# Editing a nanobody against a RelE/ParE family toxin

The surface covered by this nanobody centred on a helix, bordered by loops and strands, where charged side chains lay among hydrophobic ones. It belonged to a type II toxin-antitoxin system RelE/ParE family toxin from Bryobacterales. All structures and binding outcomes here were predicted by computer from a modelled interface, and none was measured.

Target sequence: MTRKVAYQGAVFAIAFAREQCGAYPGCEFFDGLAQLDKAKLMALFRIAGDHGKFFNPEKFGDLRGGLFEFKSFHIRMPFAYAKNERGLILITHGFIKKKAKTPKEEIARAWRIYEEDQAQTKLTIVGKTKR

Starting nanobody: EVQLVESGGGLVQAGGSLRLSCAASGSISGADFVGWYRQAPGKQRVVVASIASDGSIVYSNSVKGRFTISRDNAKNTVYLQMNSLKPEDTAVYYCWLLFDLEVEYWGQGTQVTVSS

In silico complex, binder last:
Amino acid sequence: MTRKVAYQGAVFAIAFAREQCGAYPGCEFFDGLAQLDKAKLMALFRIAGDHGKFFNPEKFGDLRGGLFEFKSFHIRMPFAYAKNERGLILITHGFIKKKAKTPKEEIARAWRIYEEDQAQTKLTIVGKTKR
Amino acid sequence: EVQLVESGGGLVQAGGSLRLSCAASGSISGADFVGWYRQAPGKQRVVVASIASDGSIVYSNSVKGRFTISRDNAKNTVYLQMNSLKPEDTAVYYCWLLFDLEVEYWGQGTQVTVSS
Repeated sequence: MTRKVAYQGAVFAIAFAREQCGAYPGCEFFDGLAQLDKAKLMALFRIAGDHGKFFNPEKFGDLRGGLFEFKSFHIRMPFAYAKNERGLILITHGFIKKKAKTPKEEIARAWRIYEEDQAQTKLTIVGKTKR
Repeated sequence: EVQLVESGGGLVQAGGSLRLSCAASGSISGADFVGWYRQAPGKQRVVVASIASDGSIVYSNSVKGRFTISRDNAKNTVYLQMNSLKPEDTAVYYCWLLFDLEVEYWGQGTQVTVSS
């Protein structure tokens, strides 16, 4: 499976998760953002990728259960660590937050996309040894 | 506004050592990160090492075991001890501070050249 990498950092690669159908919802959302919003989110990807730390809850959210999100104004991009690849952070999708808490449906969507991506990675490992 | 001035660069033979210093015009104790980046000719600026506000340290794989980052908050100074230098380490080295995960300060850079 070919990864769409947003940023290759010293600690983590930041990449977009792939749905079973082959879509990359996070990449599609990111590409549709205004240039200023793209720049602000890319700066957060660089911080996470190069330094691996999430100190500021205004920029990084903990959605519990190993799910996190990048935050910029009303924009949210959920992410989780890949379980089958070392040093990889997977962005599942993006949405515009309208309420104080992240909606349950967005959390469920993030986990569905994550599990679909990881299932594709597991299948590749079982069927063929890669270096 | 914080100004950063690097020093300690120069020409050195492979296997040699250099110690870079970065003097800040203001306090560094409130930074989320202090660090060093480098930029080789024709390449992107990339992280070398950083210290987070909790004291944790990250090194890029290419320098791990050879370089040591440190800081002295009382002197508002960041250091990079570079040992076992290789020609691949040739670059302009930049001091870097990050406040509030948004406000970045960069030095003007100091040239390090490692000859064979």

Residues are numbered sequentially along each chain, without an antibody numbering scheme. A script chose the edits, applying each step to the running best.

## CDR3 and its neighbouring loops

Step 1 made the edit L101K in the binder's CDR3, and computed binding went up. Leucine had rested against target I47, N56, K59 and F60, whereas lysine only grazed target N56 and E58. Next door, binder E102 settled against target K59, already its salt-bridge partner. That may have helped, though the contacts did not fully explain the gain. This design became the running best.

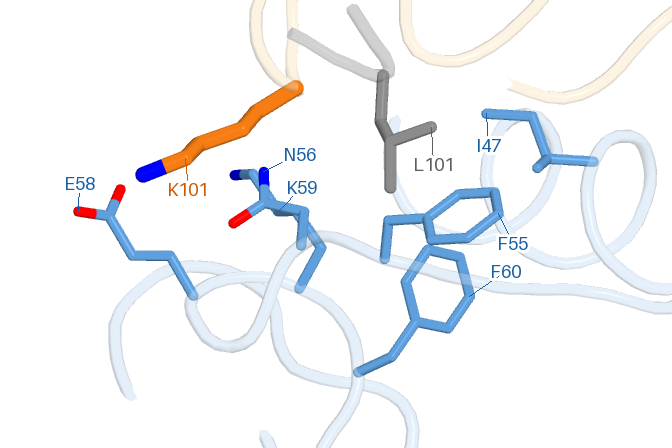
L101K, with the old side chain in gray, the new one in orange, and target residues including I47, N56, E58, K59 and F60 in blue. The close-ups each come from a single predicted structure, whose polar contacts are dashed; the text goes by what most predictions agree on, which may be fewer bonds.

Step 2 combined F33Q in CDR1 with S56Q in CDR2, and the modelled interface deteriorated sharply. The phenylalanine had lain against target H51, K53 and F55, while its replacement met H51 and F54. Binder Q56 kept the hydrogen bond to target K53, but binder A52 lost target F55. Poorer packing around F55 was a possible cause, although the two edits could not be judged separately. Both were dropped.

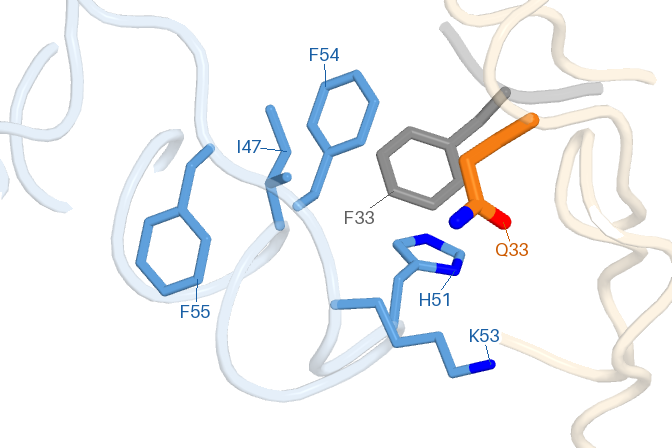
F33Q beside target I47, H51, K53, F54 and F55.

Step 3 paired L98V with K101F in CDR3 and was predicted to strengthen binding. The pose shifted. Valine only skimmed target I47, where leucine had sat firmly, and the new ring nestled among target I47, N56, K59 and F60. Binder D100 gained a salt bridge to target K59, and binder F33 left target K53 and F55 for I47. A largely hydrophobic patch plausibly suited the ring, but the gain belonged to the pair, and both edits were carried forward.

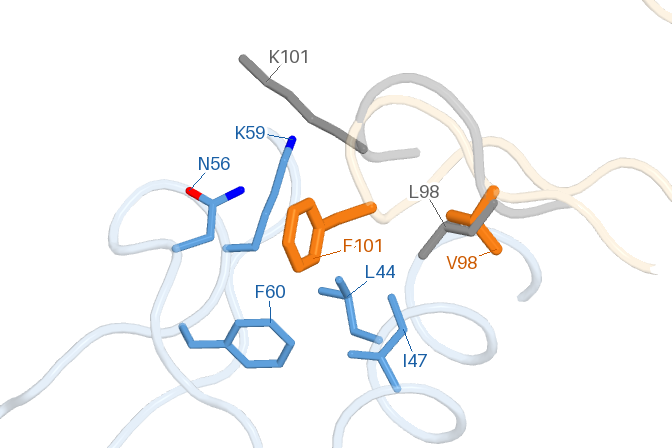
K101F and L98V near target L44, I47, N56, K59 and F60, with the old binder laid onto the new pose.

In step 4, F33V and F101R together left computed binding about level. The pose moved again, with valine holding target I47 and arginine only brushing target K40 and K59. New hydrogen bonds, from binder D32 to target N56 and binder S56 to target H51, may have offset the loss of both rings. The step 3 design remained the running best.

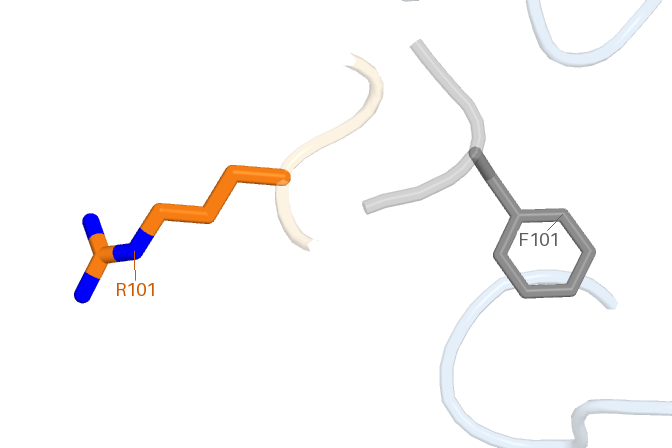
F101R with the old binder laid onto the new pose and no target residue near enough to be drawn.

With E102Y in CDR3 at step 5, computed binding went down. Glutamate had sat among target K40, L44, K59 and S72, forming a salt bridge with K59 and a hydrogen bond with S72. Tyrosine kept those neighbours but exchanged both bonds for a hydrogen bond to the backbone of target K71. That was apparently a poor trade between two lysines, and the edit was discarded.

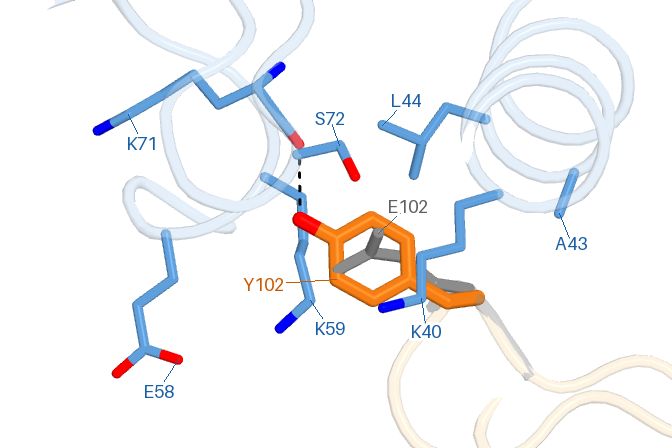
E102Y among target K40, L44, K59, K71 and S72.

## CDR2 beside target H51

Step 6, S56P, made little difference to the modelled interface. In this pose the serine had no lasting target contact, and proline only just reached target H51, so there was probably little to lose. The edit was not kept.

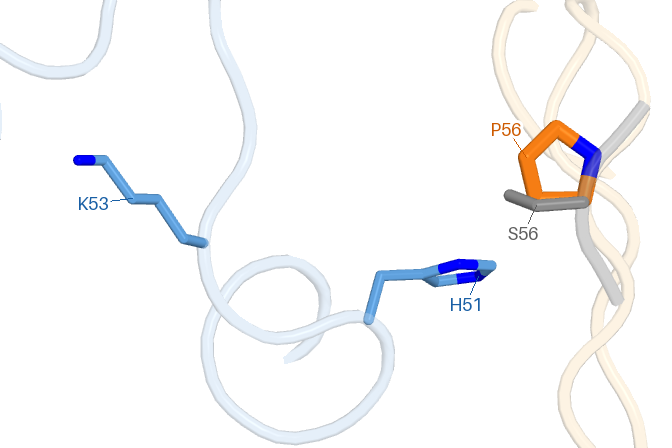
S56P near target H51 and K53.

Step 7 tried S50A, and computed binding held steady. Removing the hydroxyl removed a hydrogen bond to target H51, while binder Q44 gained one to the backbone of target Q8. Either the original bond was worth little or the new one compensated. The running best kept its serine.

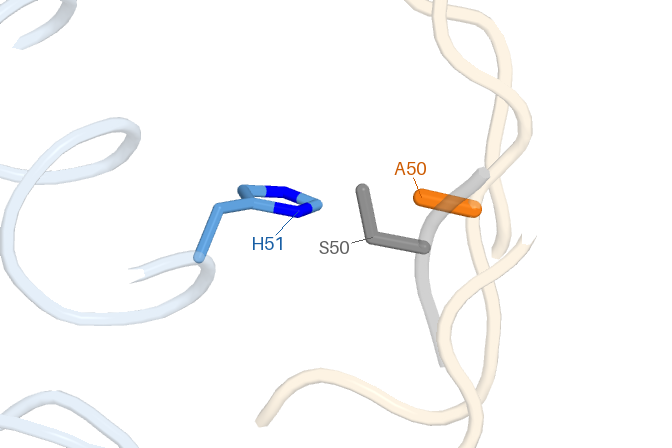
S50A next to target H51.

## The CDR3 tip around target K59

Step 8 joined D100E to E102G and was predicted to weaken binding greatly. Both salt bridges to target K59 disappeared, as did the hydrogen bond to target S72. Between the edited residues, binder F101 lost its hold on target I47, N56 and K59. A longer acid and a flexible glycine may have unsettled the whole tip, though their shares were unknown. Neither was retained.

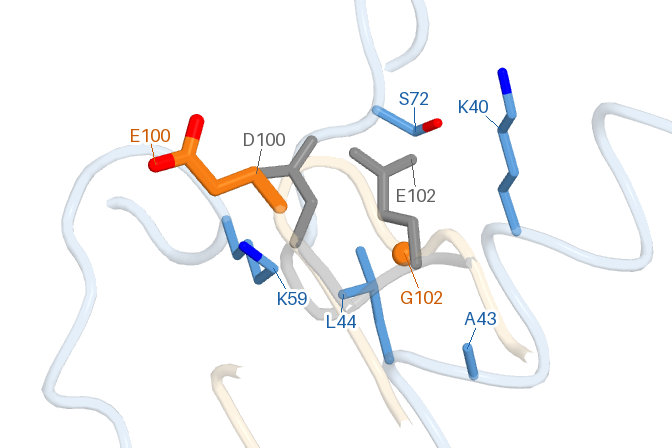
E102G and D100E with target K40, A43, L44, K59 and S72.

F101L followed in step 9, and computed binding fell steeply. Leucine still met target N56, K59 and F60, but no longer I47. Its neighbours suffered too: binder D100 lost its salt bridge, and binder E102 came away from target K40 and L44. This single edit showed that phenylalanine was favored over leucine alongside binder V98, so the ring stayed.

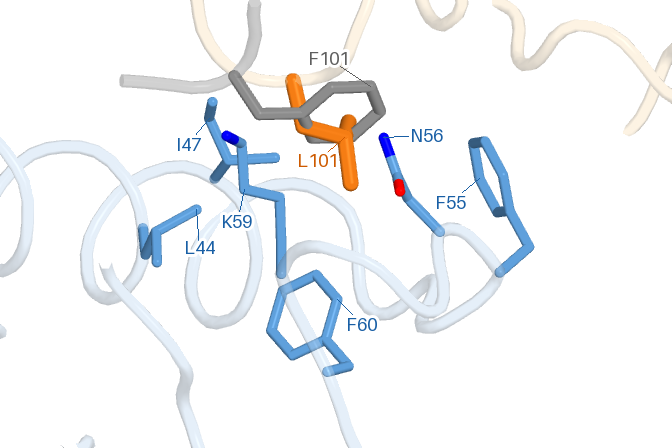
F101L beside target I47, N56, K59 and F60.

At step 10, F101I made the modelled interface deteriorate markedly. Isoleucine reached the same target residues as phenylalanine, yet the pose shifted and binder D100 and E102 suffered the same losses as in step 9. The flat ring probably seated the surrounding loop in a way these branched side chains could not. The edit was rejected.

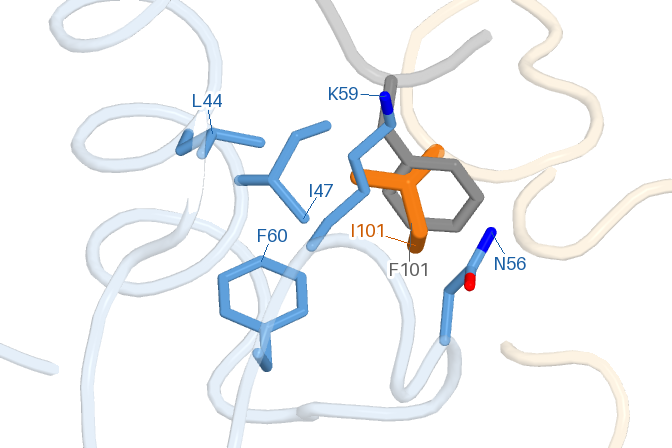
F101I against target L44, I47, N56, K59 and F60.

Step 11 brought D100N with F101Y, and predicted binding scarcely moved. Tyrosine preserved the ring's contacts with target I47, N56, K59 and F60, while asparagine gave up the salt bridge to K59. This suggested that another aromatic residue could serve, and that the bridge was dispensable in this pairing. The running best was unchanged.

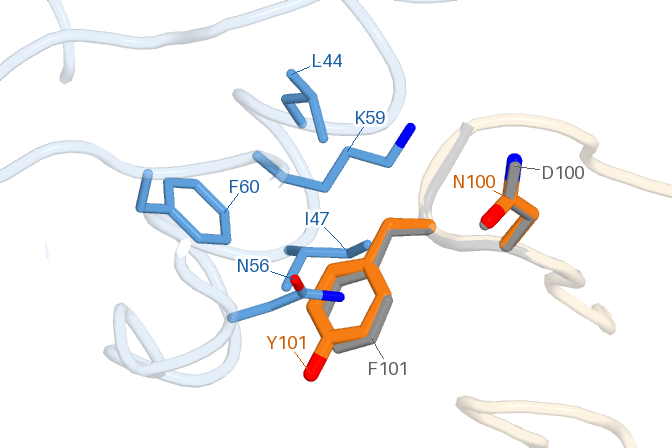
F101Y and D100N near target I47, N56, K59 and F60.

Step 12, E102L, sent computed binding far down. Leucine lay against target A43, L44 and K59 but could not reproduce the glutamate's bonds to K59 and S72. Binder D100 also lost its salt bridge. A purely hydrophobic side chain seemed to leave the polar groups here unsatisfied, and it was set aside.

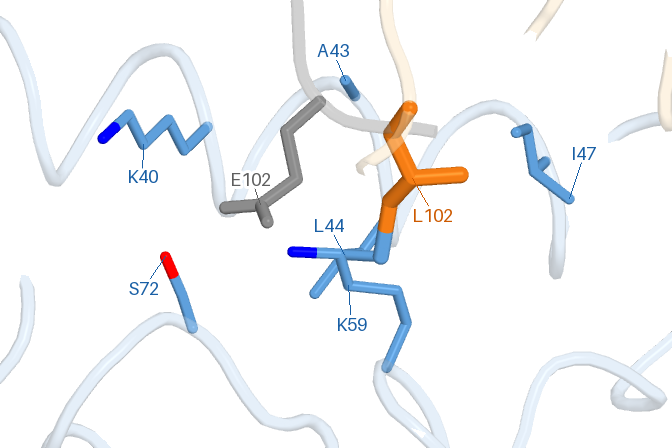
E102L among target K40, A43, L44, K59 and S72.

After E102Q in step 13, the modelled interface was about as good as before. Glutamine hydrogen-bonded to target K59, S72 and the backbone of K40, while staying against L44. Its reach and polar tip apparently made up for the missing charge. With no gain, the running best retained glutamate.

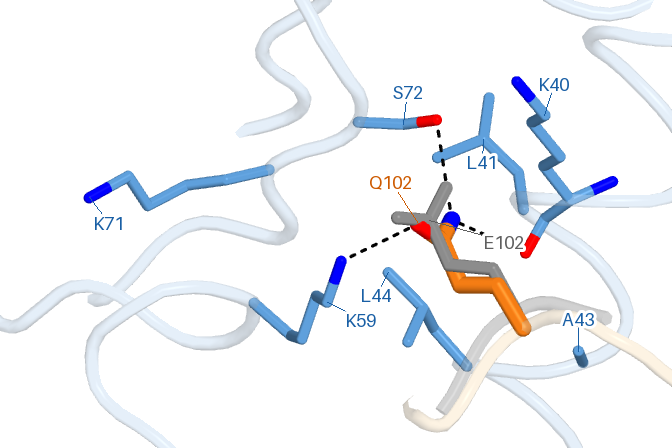
E102Q with target K40, L44, K59 and S72.

## From target I47 and H51 across to S72

Step 14 introduced F33N in CDR1 and was predicted to weaken binding substantially. The ring had covered target I47 and H51. Asparagine offered a hydrogen bond to H51 but left I47, and binder D100 lost its salt bridge. The new bond seemed a poor substitute for hydrophobic cover, and the edit was dropped.

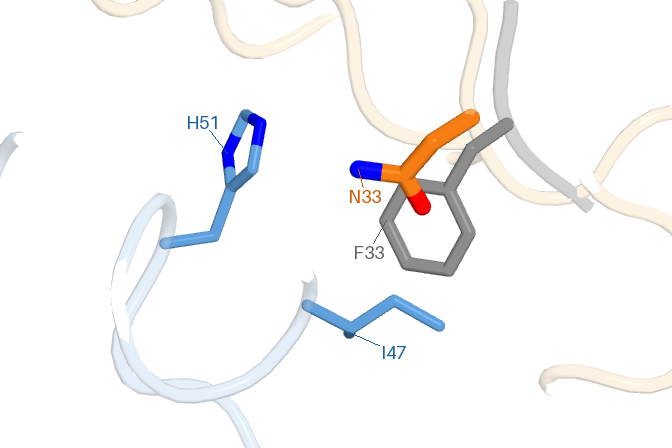
F33N beside target I47 and H51.

Step 15 made F33Q alone, and computed binding dropped heavily. Glutamine still lay against target I47 and H51, while binder E102 lost its packing with target S72. The contacts explained little by themselves, but an amide was probably a poorer partner for isoleucine than a nonpolar ring. Phenylalanine stayed.

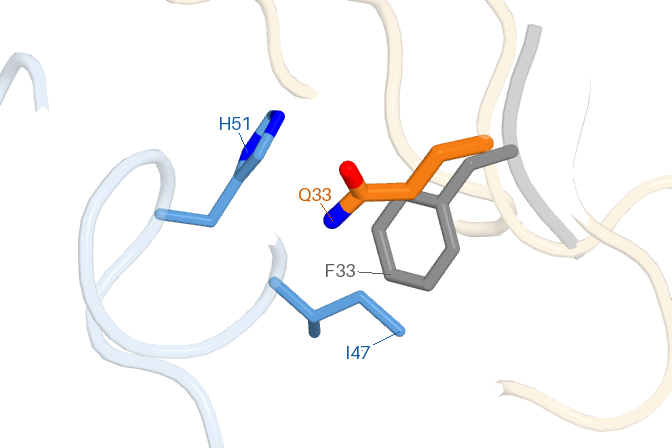
F33Q facing target I47 and H51.

Step 16 coupled F33A with A52Y in CDR2, leaving predicted binding roughly unchanged. Position 33 lost steady contact with the target, while position 52, previously idle, now reached target I47, H51 and F55. The tyrosine appeared to supply the missing ring from a neighbouring loop, although neither edit was tested alone. The pair was not adopted.

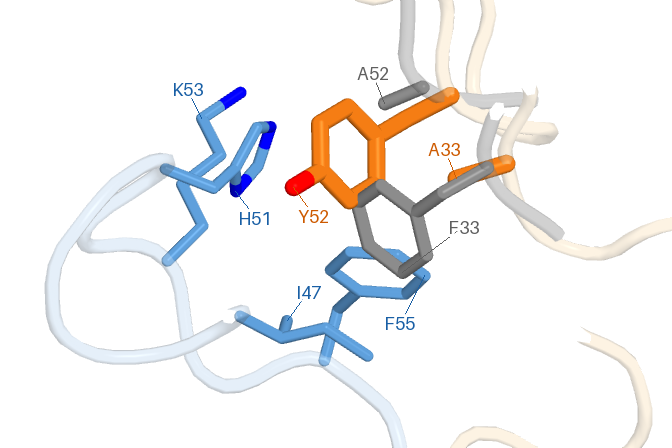
A52Y and F33A near target I47, H51, K53 and F55.

With D54Y in CDR2 at step 17, the modelled interface deteriorated. Aspartate had lacked a stable partner, and tyrosine found one in target F55. However, binder E102 lost its packing against target L44 and S72, so a contact at the edge may have cost more valuable ones elsewhere. The edit was discarded.

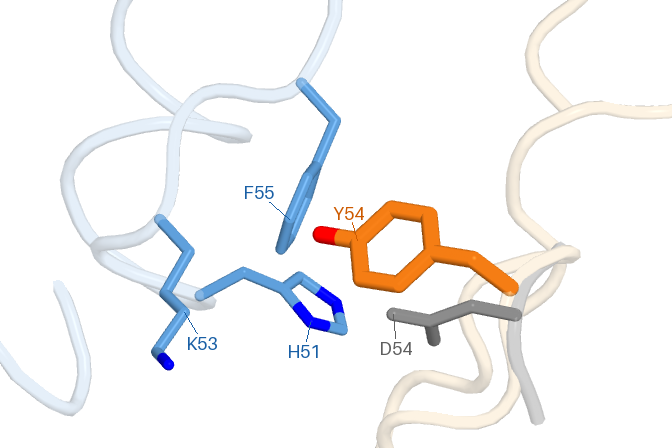
D54Y beside target H51, K53 and F55.

Step 18, E102W in CDR3, was predicted to weaken binding. Tryptophan stayed among target K40, L44, K59 and S72 but lacked the salt bridge and the hydrogen bond. As with tyrosine, broad packing may have softened the loss relative to leucine without replacing the polar bonds. It was not kept.

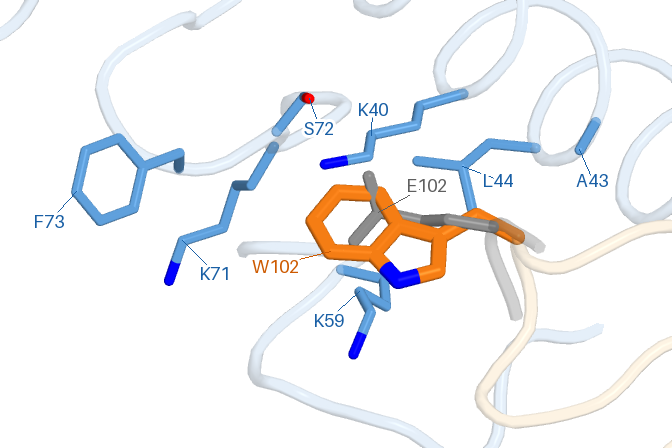
E102W among target K40, L44, K59, S72 and F73.

## The whole interface

The overall best design came from step 3. It differed from the start by L98V and L101F, and its predicted binding was far stronger, with a confidently modelled interface.

Final nanobody: EVQLVESGGGLVQAGGSLRLSCAASGSISGADFVGWYRQAPGKQRVVVASIASDGSIVYSNSVKGRFTISRDNAKNTVYLQMNSLKPEDTAVYYCWLVFDFEVEYWGQGTQVTVSS

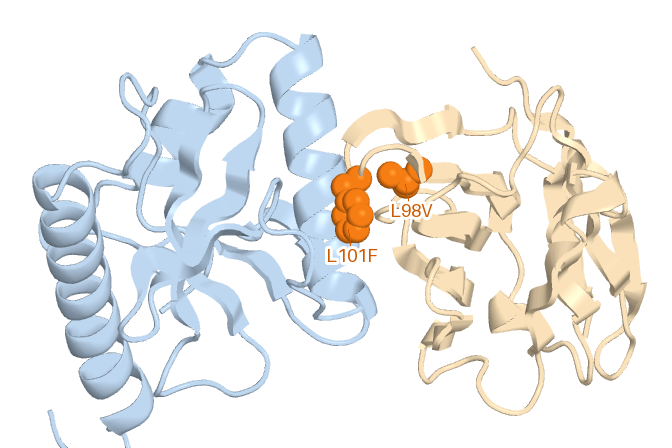
The final complex, with the target in pale blue, the binder in pale orange, and the side chains changed by L98V and L101F as orange spheres.

The predictions favored an aromatic residue at binder position 101, facing target I47, N56, K59 and F60. Leucine and isoleucine were poor replacements, and hydrophobicity alone did not suffice, since lysine had earlier beaten leucine. At position 102 they favored glutamate or glutamine, able to bond with target K59 and S72. Valine at 98 accompanied these choices, but its own effect was never isolated.

They also favored hydrophobic cover over target I47 and H51, supplied by binder F33. Smaller nonpolar residues there broke even in paired edits, once with tyrosine at 52. Binder Y37, V47, E104 and W106 completed the interface around target R46 and D50 but went untested, while S50A and S56P were tolerated.

The changes to avoid, by these predictions, were amides at binder position 33, branched aliphatic residues at 101, leucine or large rings at 102, tyrosine at 54, and D100E combined with E102G.